Swapping side chains on a minibinder for ATP synthase subunit delta

The target is ATP synthase subunit delta from the FCB group of bacteria.

Target sequence: MNAPEVVRRYAATLLEAAAELKSEAQVQADVERLQATLEVSAELSSCLRNRLMDSQVHRSLLESLFAGKVQPLTLNFLLLLAERRRAGLLPEILAAFTDLFDARQGILQAEVRSAVELSEEQREQLRQRLEVYTGKQVRLSARVDSSLKGGAIAQVGDTVFDGSLVRHLQRLQEQLAGALATHR

Starting binder sequence: SEESEEERERREDALLKAELYLPMLRSMLREAAENAGEGSEEERRERRRQFEEIARAFRRALREAQ

This is the structural model for those sequences.
Amino acid sequence: MNAPEVVRRYAATLLEAAAELKSEAQVQADVERLQATLEVSAELSSCLRNRLMDSQVHRSLLESLFAGKVQPLTLNFLLLLAERRRAGLLPEILAAFTDLFDARQGILQAEVRSAVELSEEQREQLRQRLEVYTGKQVRLSARVDSSLKGGAIAQVGDTVFDGSLVRHLQRLQEQLAGALATHR
Amino acid sequence: SEESEEERERREDALLKAELYLPMLRSMLREAAENAGEGSEEERRERRRQFEEIARAFRRALREAQ
């Protein structure tokens, strides 16, 4: 079985187990916490990808870091990955799990590329605007793309919203803010 | 006997789920023994219900793996 099939199988199995135990939302919250930890710790990521390391070391590390901090199902899944010598696939498995979770929940994934980093307030406002536009919940991720000369591009599924749509959404926000100010 | 690709995948998925559930059951038994009699009657009843739910899922996974 090749690595993409393995990643998909583990992610699907975790989601199915979470659904059987009625803990899908809690497991997704754990997945987000794990992803955040891996993003800020290159040392952890490098350690998990080190194939020369004993699987028991991976197991002990994951247990030490996450026991009591994630759902029992999530912890056991991490330990199983270590035992099967698949801890190095954890980032890919977490991403695949989020994809499957979002599909089951009807959540649209959106990526925003912008010339400069968006503030948390700007991200939340854009997420809300996309939710209004699409009529669905939206999971927003953002990254800086310095090749853009200004503005932003949002991709939701296969649909790309260029700067004109982003500017249109911003114009609507300005109109709403003005309307609220005049109604004080 | 001959096994289709779908049957093999189903069996392998069931075994993987069983491997997730079994340590949970062992951990819950260990905690129950360490904390025997602790907590309210409602809390103890809820722990028993959760154990039984996971135990059913585990047995189902074993049946699917056969």

All structures and binding outcomes here are computed predictions, not measurements.

In the starting design, our baseline, Lys17 on the binder's first helix forms salt bridges with the target's Glu16 and Glu20. Does swapping Lys17 to His push the predicted affinity up or down?

Prediction: down, so Lys17 stays. His touches the target's Thr13 and hydrogen-bonds to its Glu16, but the salt bridges go, as does the hydrogen bond from binder Tyr21 to target Glu20. A shorter, mostly neutral side chain probably suits this acidic patch less well.

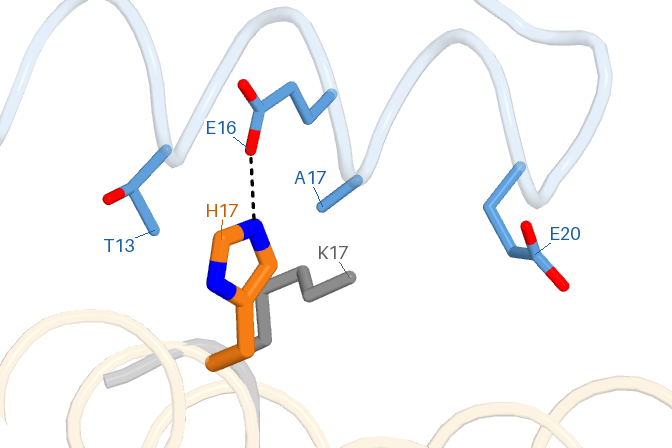
Binder Lys17 to His, with the old side chain gray, the new one orange, and target Thr13, Glu16, Ala17 and Glu20 blue. In every panel, a dashed line is a polar contact in that particular model; the text follows the consensus of the predictions, so the two can differ.

The binder's Ser27, further along that helix, has no consistent contact with the target. Is the Ser27 to Asn variant expected to bind less or more avidly than the baseline?

Prediction: about equally avidly, and Ser27 remains. Asn finds no lasting partner either, which likely explains the indifference.

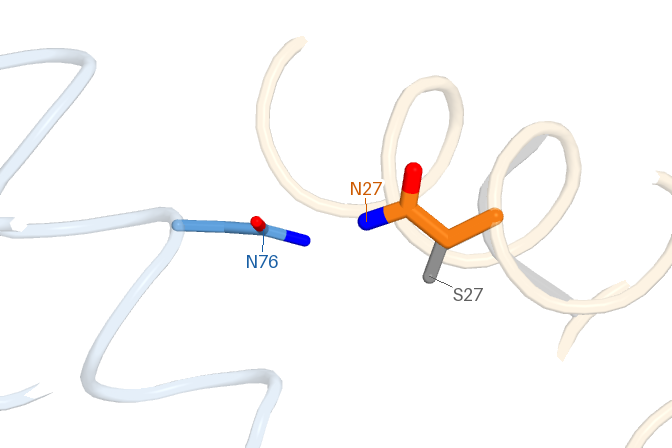
Binder Ser27 to Asn, shown with target Asn76.

The binder's Glu19 rests against the target's Leu80 and forms a salt bridge with its Arg84. Does Glu19 to Ile impair modelled binding?

Prediction: yes, severely, and the swap is dropped. The variant cannot be placed reliably on the target, so there are no new contacts to read. Ile removes a charge and adds a branched hydrophobic group, and this variant alone cannot tell us which matters.

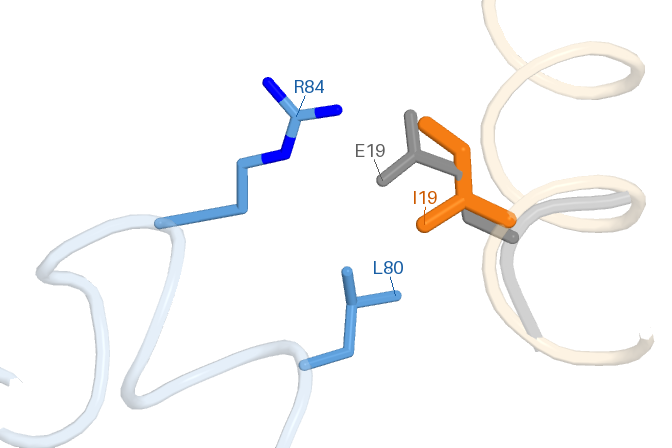
Binder Glu19 to Ile, shown with target Leu80 and Arg84.

Near the start of the binder's first helix, Glu9 lies against the target's Arg9 in a salt bridge. Does Glu9 to Leu weaken or strengthen computed binding?

Prediction: neither; it holds steady, and Glu9 stays. Leu keeps touching the target's Arg9 and also reaches its Met1. The added nonpolar contact may offset the lost charge pair, or this position may simply contribute little.

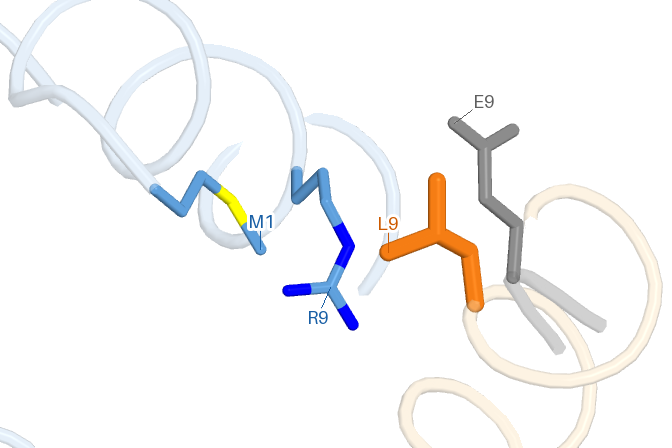
Binder Glu9 to Leu, shown with target Met1 and Arg9.

The binder's Leu16 sits against the target's Tyr10, Thr13 and Leu80. How would Leu16 to Thr change the predicted interaction?

Prediction: it would strengthen it greatly, and this variant becomes the baseline. Thr contacts the target's Thr13 and Arg84, hydrogen-bonding to the latter, while binder Lys17 now touches target Ala17. The site has polar groups around it, and a small side chain with a hydroxyl plausibly fits them better than bulky Leu.

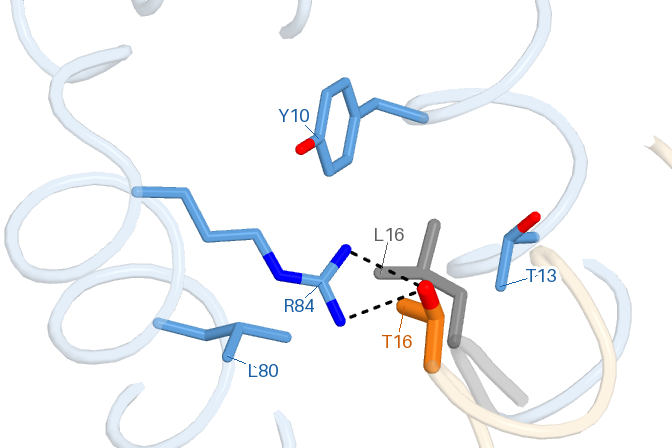
Binder Leu16 to Thr, shown with target Tyr10, Thr13, Leu80 and Arg84.

The binder's Tyr21 lies on the target's Ala17 and Leu21 and hydrogen-bonds to its Glu20. Would the Tyr21 to Leu variant be expected to bind better or worse than the baseline?

Prediction: far worse, so Tyr21 is retained. Of those partners, the new side chain keeps only the target's Leu21. Hydrophobicity alone seems insufficient here, since Leu offers neither the ring's broad face nor its hydroxyl.

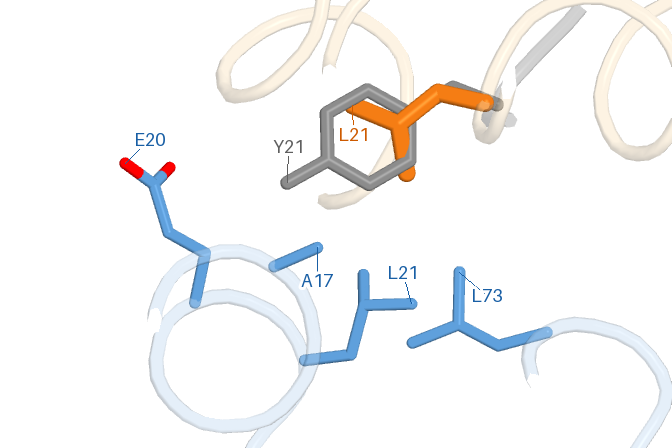
Binder Tyr21 to Leu, shown with target Ala17, Glu20, Leu21 and Leu73.

The binder's Glu19 still touches the target's Leu80 and pairs with its Arg84. Would you say Glu19 to Ser moves the modelled affinity up or down?

Prediction: neither direction, it seems, and Glu19 stays. Ser keeps the contact with target Leu80 and gives up the salt bridge. That bridge therefore looks dispensable, and the earlier trouble with Ile more likely came from its branched shape or nonpolar character.

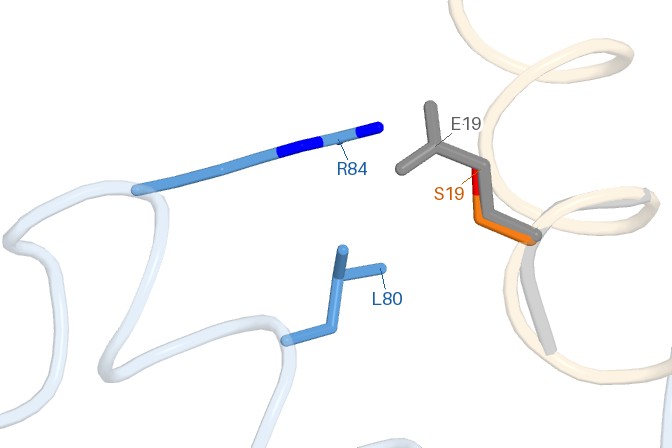
Binder Glu19 to Ser, shown with target Leu80 and Arg84.

Asp13, on the binder's first helix, forms a salt bridge with the target's Arg9. Is the Asp13 to Ile variant predicted to bind less or more avidly than the baseline?

Prediction: more avidly, and Ile13 joins Thr16 in the new baseline. Ile settles against the target's Thr13. Binder Glu12, Thr16 and Met24 gain contacts with target Arg9, Tyr10 and Asn76, respectively, although Thr16 loses its hydrogen bond to target Arg84. Nonpolar packing seems worth more here than the charge pair, perhaps because binder Glu12 can already satisfy target Arg9.

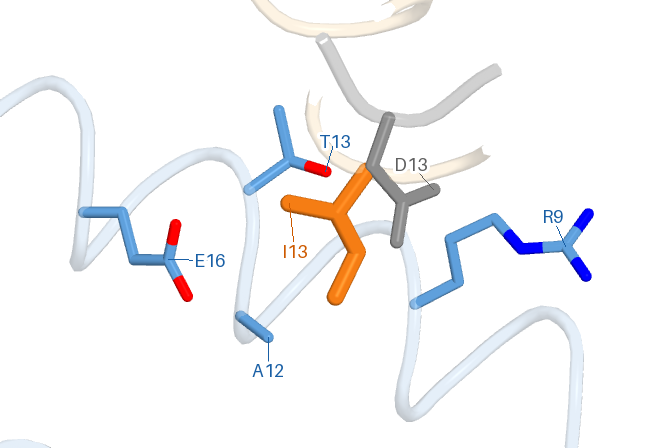
Binder Asp13 to Ile, shown with target Arg9, Ala12, Thr13 and Glu16.

On the binder's second helix, Ala57 only grazes the target's Glu20. Does Ala57 to Gly impair computed binding?

Prediction: no; binding is left about intact, and Ala57 remains. Gly is just as marginal a neighbor. Binder Glu53 picks up target Leu21 as binder Tyr21 lets go of it, but the missing methyl group apparently contributed little.

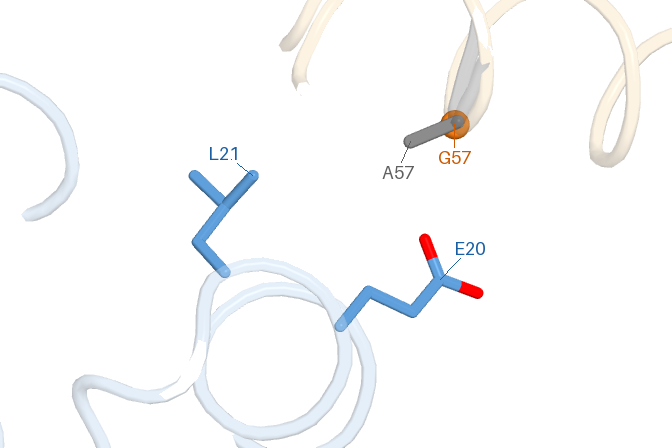
Binder Ala57 to Gly, shown with target Glu20 and Leu21.

Arg60, also on the binder's second helix, makes a salt bridge with the target's Glu20. Does Arg60 to Gln weaken or strengthen predicted binding?

Prediction: neither, so the baseline keeps Arg60. Gln has no persistent contact with the target, while binder Lys17 now lies against target Glu20. With Lys17 attending to that acid, another positive partner may be redundant.

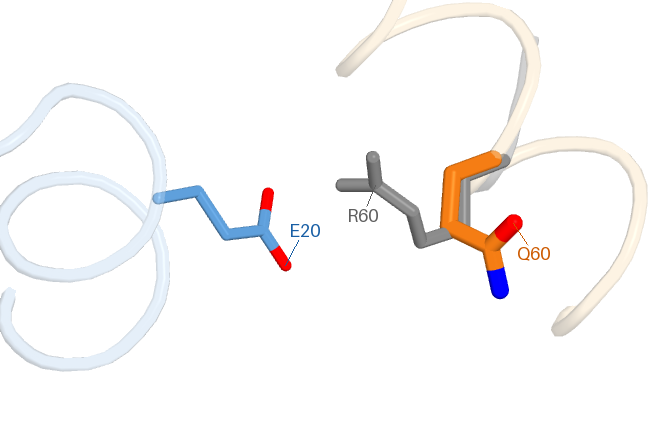
Binder Arg60 to Gln, shown with target Glu20.

The binder's Tyr21 covers the target's Ala17 and Leu21, with its hydrogen bond going to target Glu20. How would Tyr21 to Arg change the modelled interaction?

Prediction: it would weaken it sharply, and Tyr21 stays. No dependable bound arrangement emerges. Arg could in principle pair with the target's Glu20, but taken with the Leu variant, this suggests that the site needs Tyr's combination of a flat ring and a polar tip.

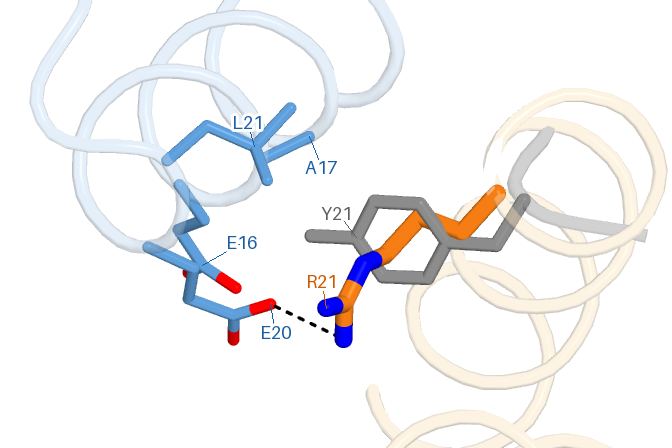
Binder Tyr21 to Arg, shown with target Glu16, Ala17, Glu20 and Leu21.

Glu53, on the binder's second helix, brushes the target's Glu20, Leu21 and Lys22. Would the Glu53 to Asp variant be expected to bind better or worse than the baseline?

Prediction: about the same, and Glu53 is kept. The shorter Asp just skims target Leu21, and binder Ile13 loses touch with target Thr13. Side-chain length probably matters little at so loose a contact.

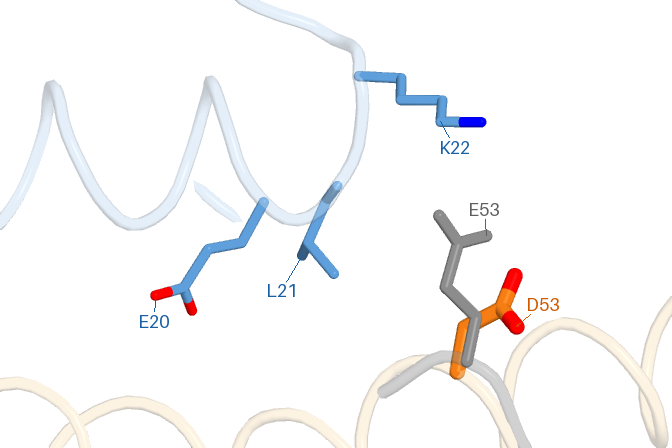
Binder Glu53 to Asp, shown with target Glu20, Leu21 and Lys22.

Pro23 sits within the binder's first helix, in faint contact with the target's Asn76. Does Pro23 to Val send the computed affinity up or down?

Prediction: up, and the baseline now carries Val23 along with Ile13 and Thr16. Val packs against the target's Asn76 and Leu80. Further back, binder Ile13 shifts from target Thr13 to Ala12, and binder Thr16 hydrogen-bonds to target Arg9. The gain may come from the added packing, from restoring the backbone hydrogen bond that proline denies a helix, or from both.

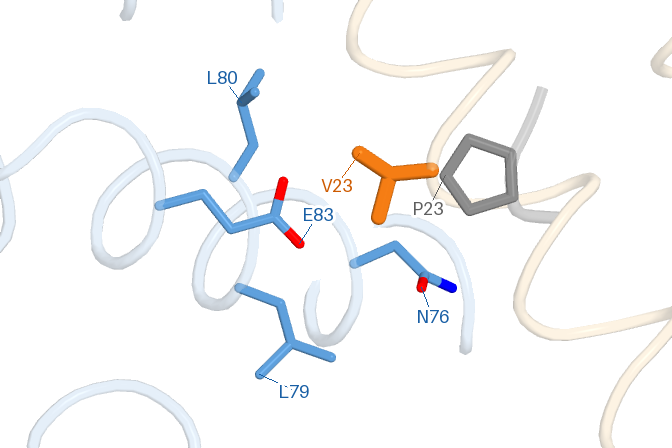
Binder Pro23 to Val, shown with target Asn76, Leu79, Leu80 and Glu83.

The binder's Thr16 now hydrogen-bonds to the target's Arg9 and touches its Tyr10 and Thr13. Is the Thr16 to Glu variant expected to bind less or more avidly than the baseline?

Prediction: less avidly, so Thr16 stays. Glu looks well connected, touching the same residues with a salt bridge to target Arg9 and a hydrogen bond to target Thr13. Elsewhere, however, binder Ile13, Val23 and Arg26 lose target Ala12, Leu80 and Glu83, respectively. Like Leu before it, Glu may be too large to let the helix seat well.

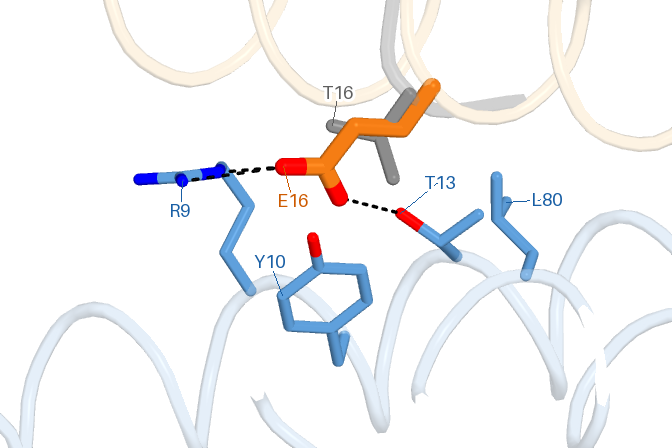
Binder Thr16 to Glu, shown with target Arg9, Tyr10, Thr13 and Leu80.

The binder's Ile13 rests on the target's Arg9 and Ala12. Does Ile13 to Leu impair predicted binding?

Prediction: no; it is essentially unchanged, and Ile13 remains. Leu contacts the target's Ala12 and Glu16, and salt bridges appear from binder Arg8 to target Glu5 and from binder Arg60 to target Glu20. The position seems to favor a nonpolar group of this size without being particular about its branching.

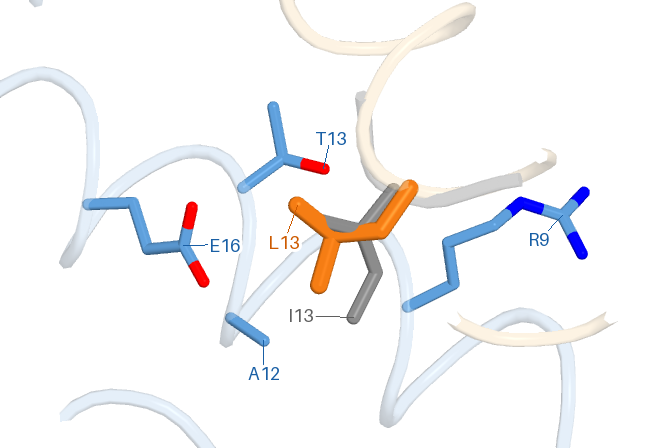
Binder Ile13 to Leu, shown with target Arg9, Ala12, Thr13 and Glu16.

Arg30, on the binder's first helix, forms a salt bridge with the target's Glu63 but also lies near the target's like-charged Arg59. Does Arg30 to Leu weaken or strengthen modelled binding?

Prediction: neither; it is steady, and Arg30 stays. Leu makes no regular contact, while binder Ser27 hydrogen-bonds to target Asn76 and binder Arg60 pairs with target Glu20. Removing an attraction and a repulsion together may roughly cancel.

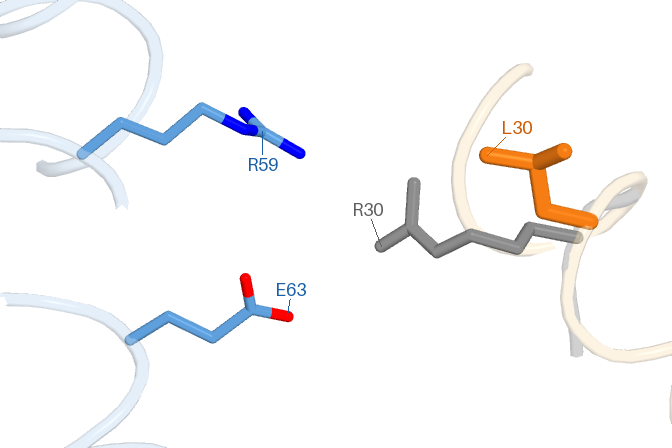
Binder Arg30 to Leu, shown with target Arg59 and Glu63.

With the binder's Arg30 still near the target's Arg59 and Glu63, how would Arg30 to Val change the computed interaction?

Prediction: it likely wouldn't change it, and the baseline stands. Val also stays clear of the target, and the same contacts from binder Ser27 and Arg60 appear. This again suggests that Arg30 adds little on balance.

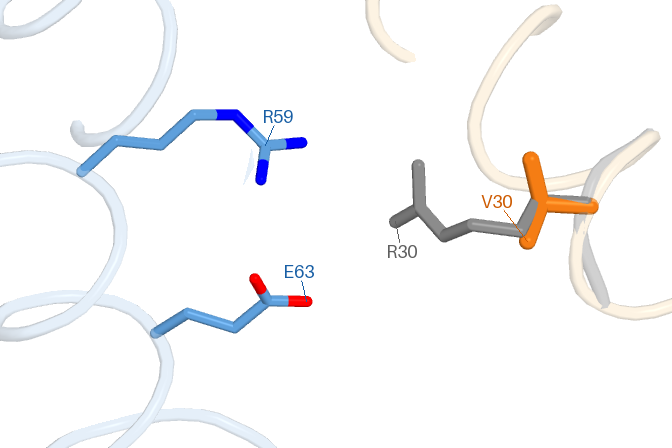
Binder Arg30 to Val, shown with target Arg59 and Glu63.

The best design overall carries Asp13 to Ile, Leu16 to Thr and Pro23 to Val. It is predicted to bind far better than the starting design, with a confidently modelled interface.

Final binder sequence: SEESEEERERREIALTKAELYLVMLRSMLREAAENAGEGSEEERRERRRQFEEIARAFRRALREAQ

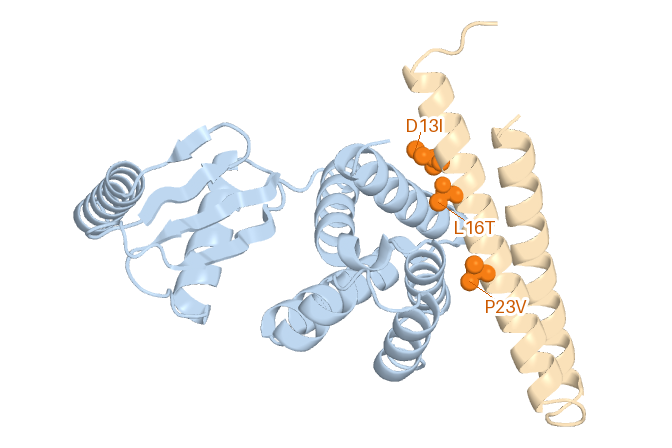
The final complex, with the target pale blue, the binder pale orange, and the side chains that differ from the start as orange spheres.

The predictions favor a binder whose first helix carries the interface. Position 13 prefers nonpolar Ile or Leu near target Ala12. Position 16 prefers small, polar Thr beside target Arg9, Tyr10 and Thr13. Position 17 favors positively charged Lys for target Glu16 and Glu20, position 21 favors Tyr for target Ala17 and Glu20, and position 23 favors Val against target Asn76 and Leu80. Binder Leu20 and Met24 pack around target Leu73 and Asn76, and binder Ile54 on target Leu21, although none of them was varied.

The same predictions argue against Asp at binder position 13, larger Leu or Glu at 16, His at 17, Leu or Arg at 21, and Pro at 23. At 19 they accept polar Glu or Ser but strongly disfavor Ile. Positions 9, 27, 30, 53, 57 and 60 tolerate the swaps tried. Apart from those of Lys17, the salt bridges tested appear expendable, so the predictions favor well-fitting side chains along the first helix over extra charge pairs.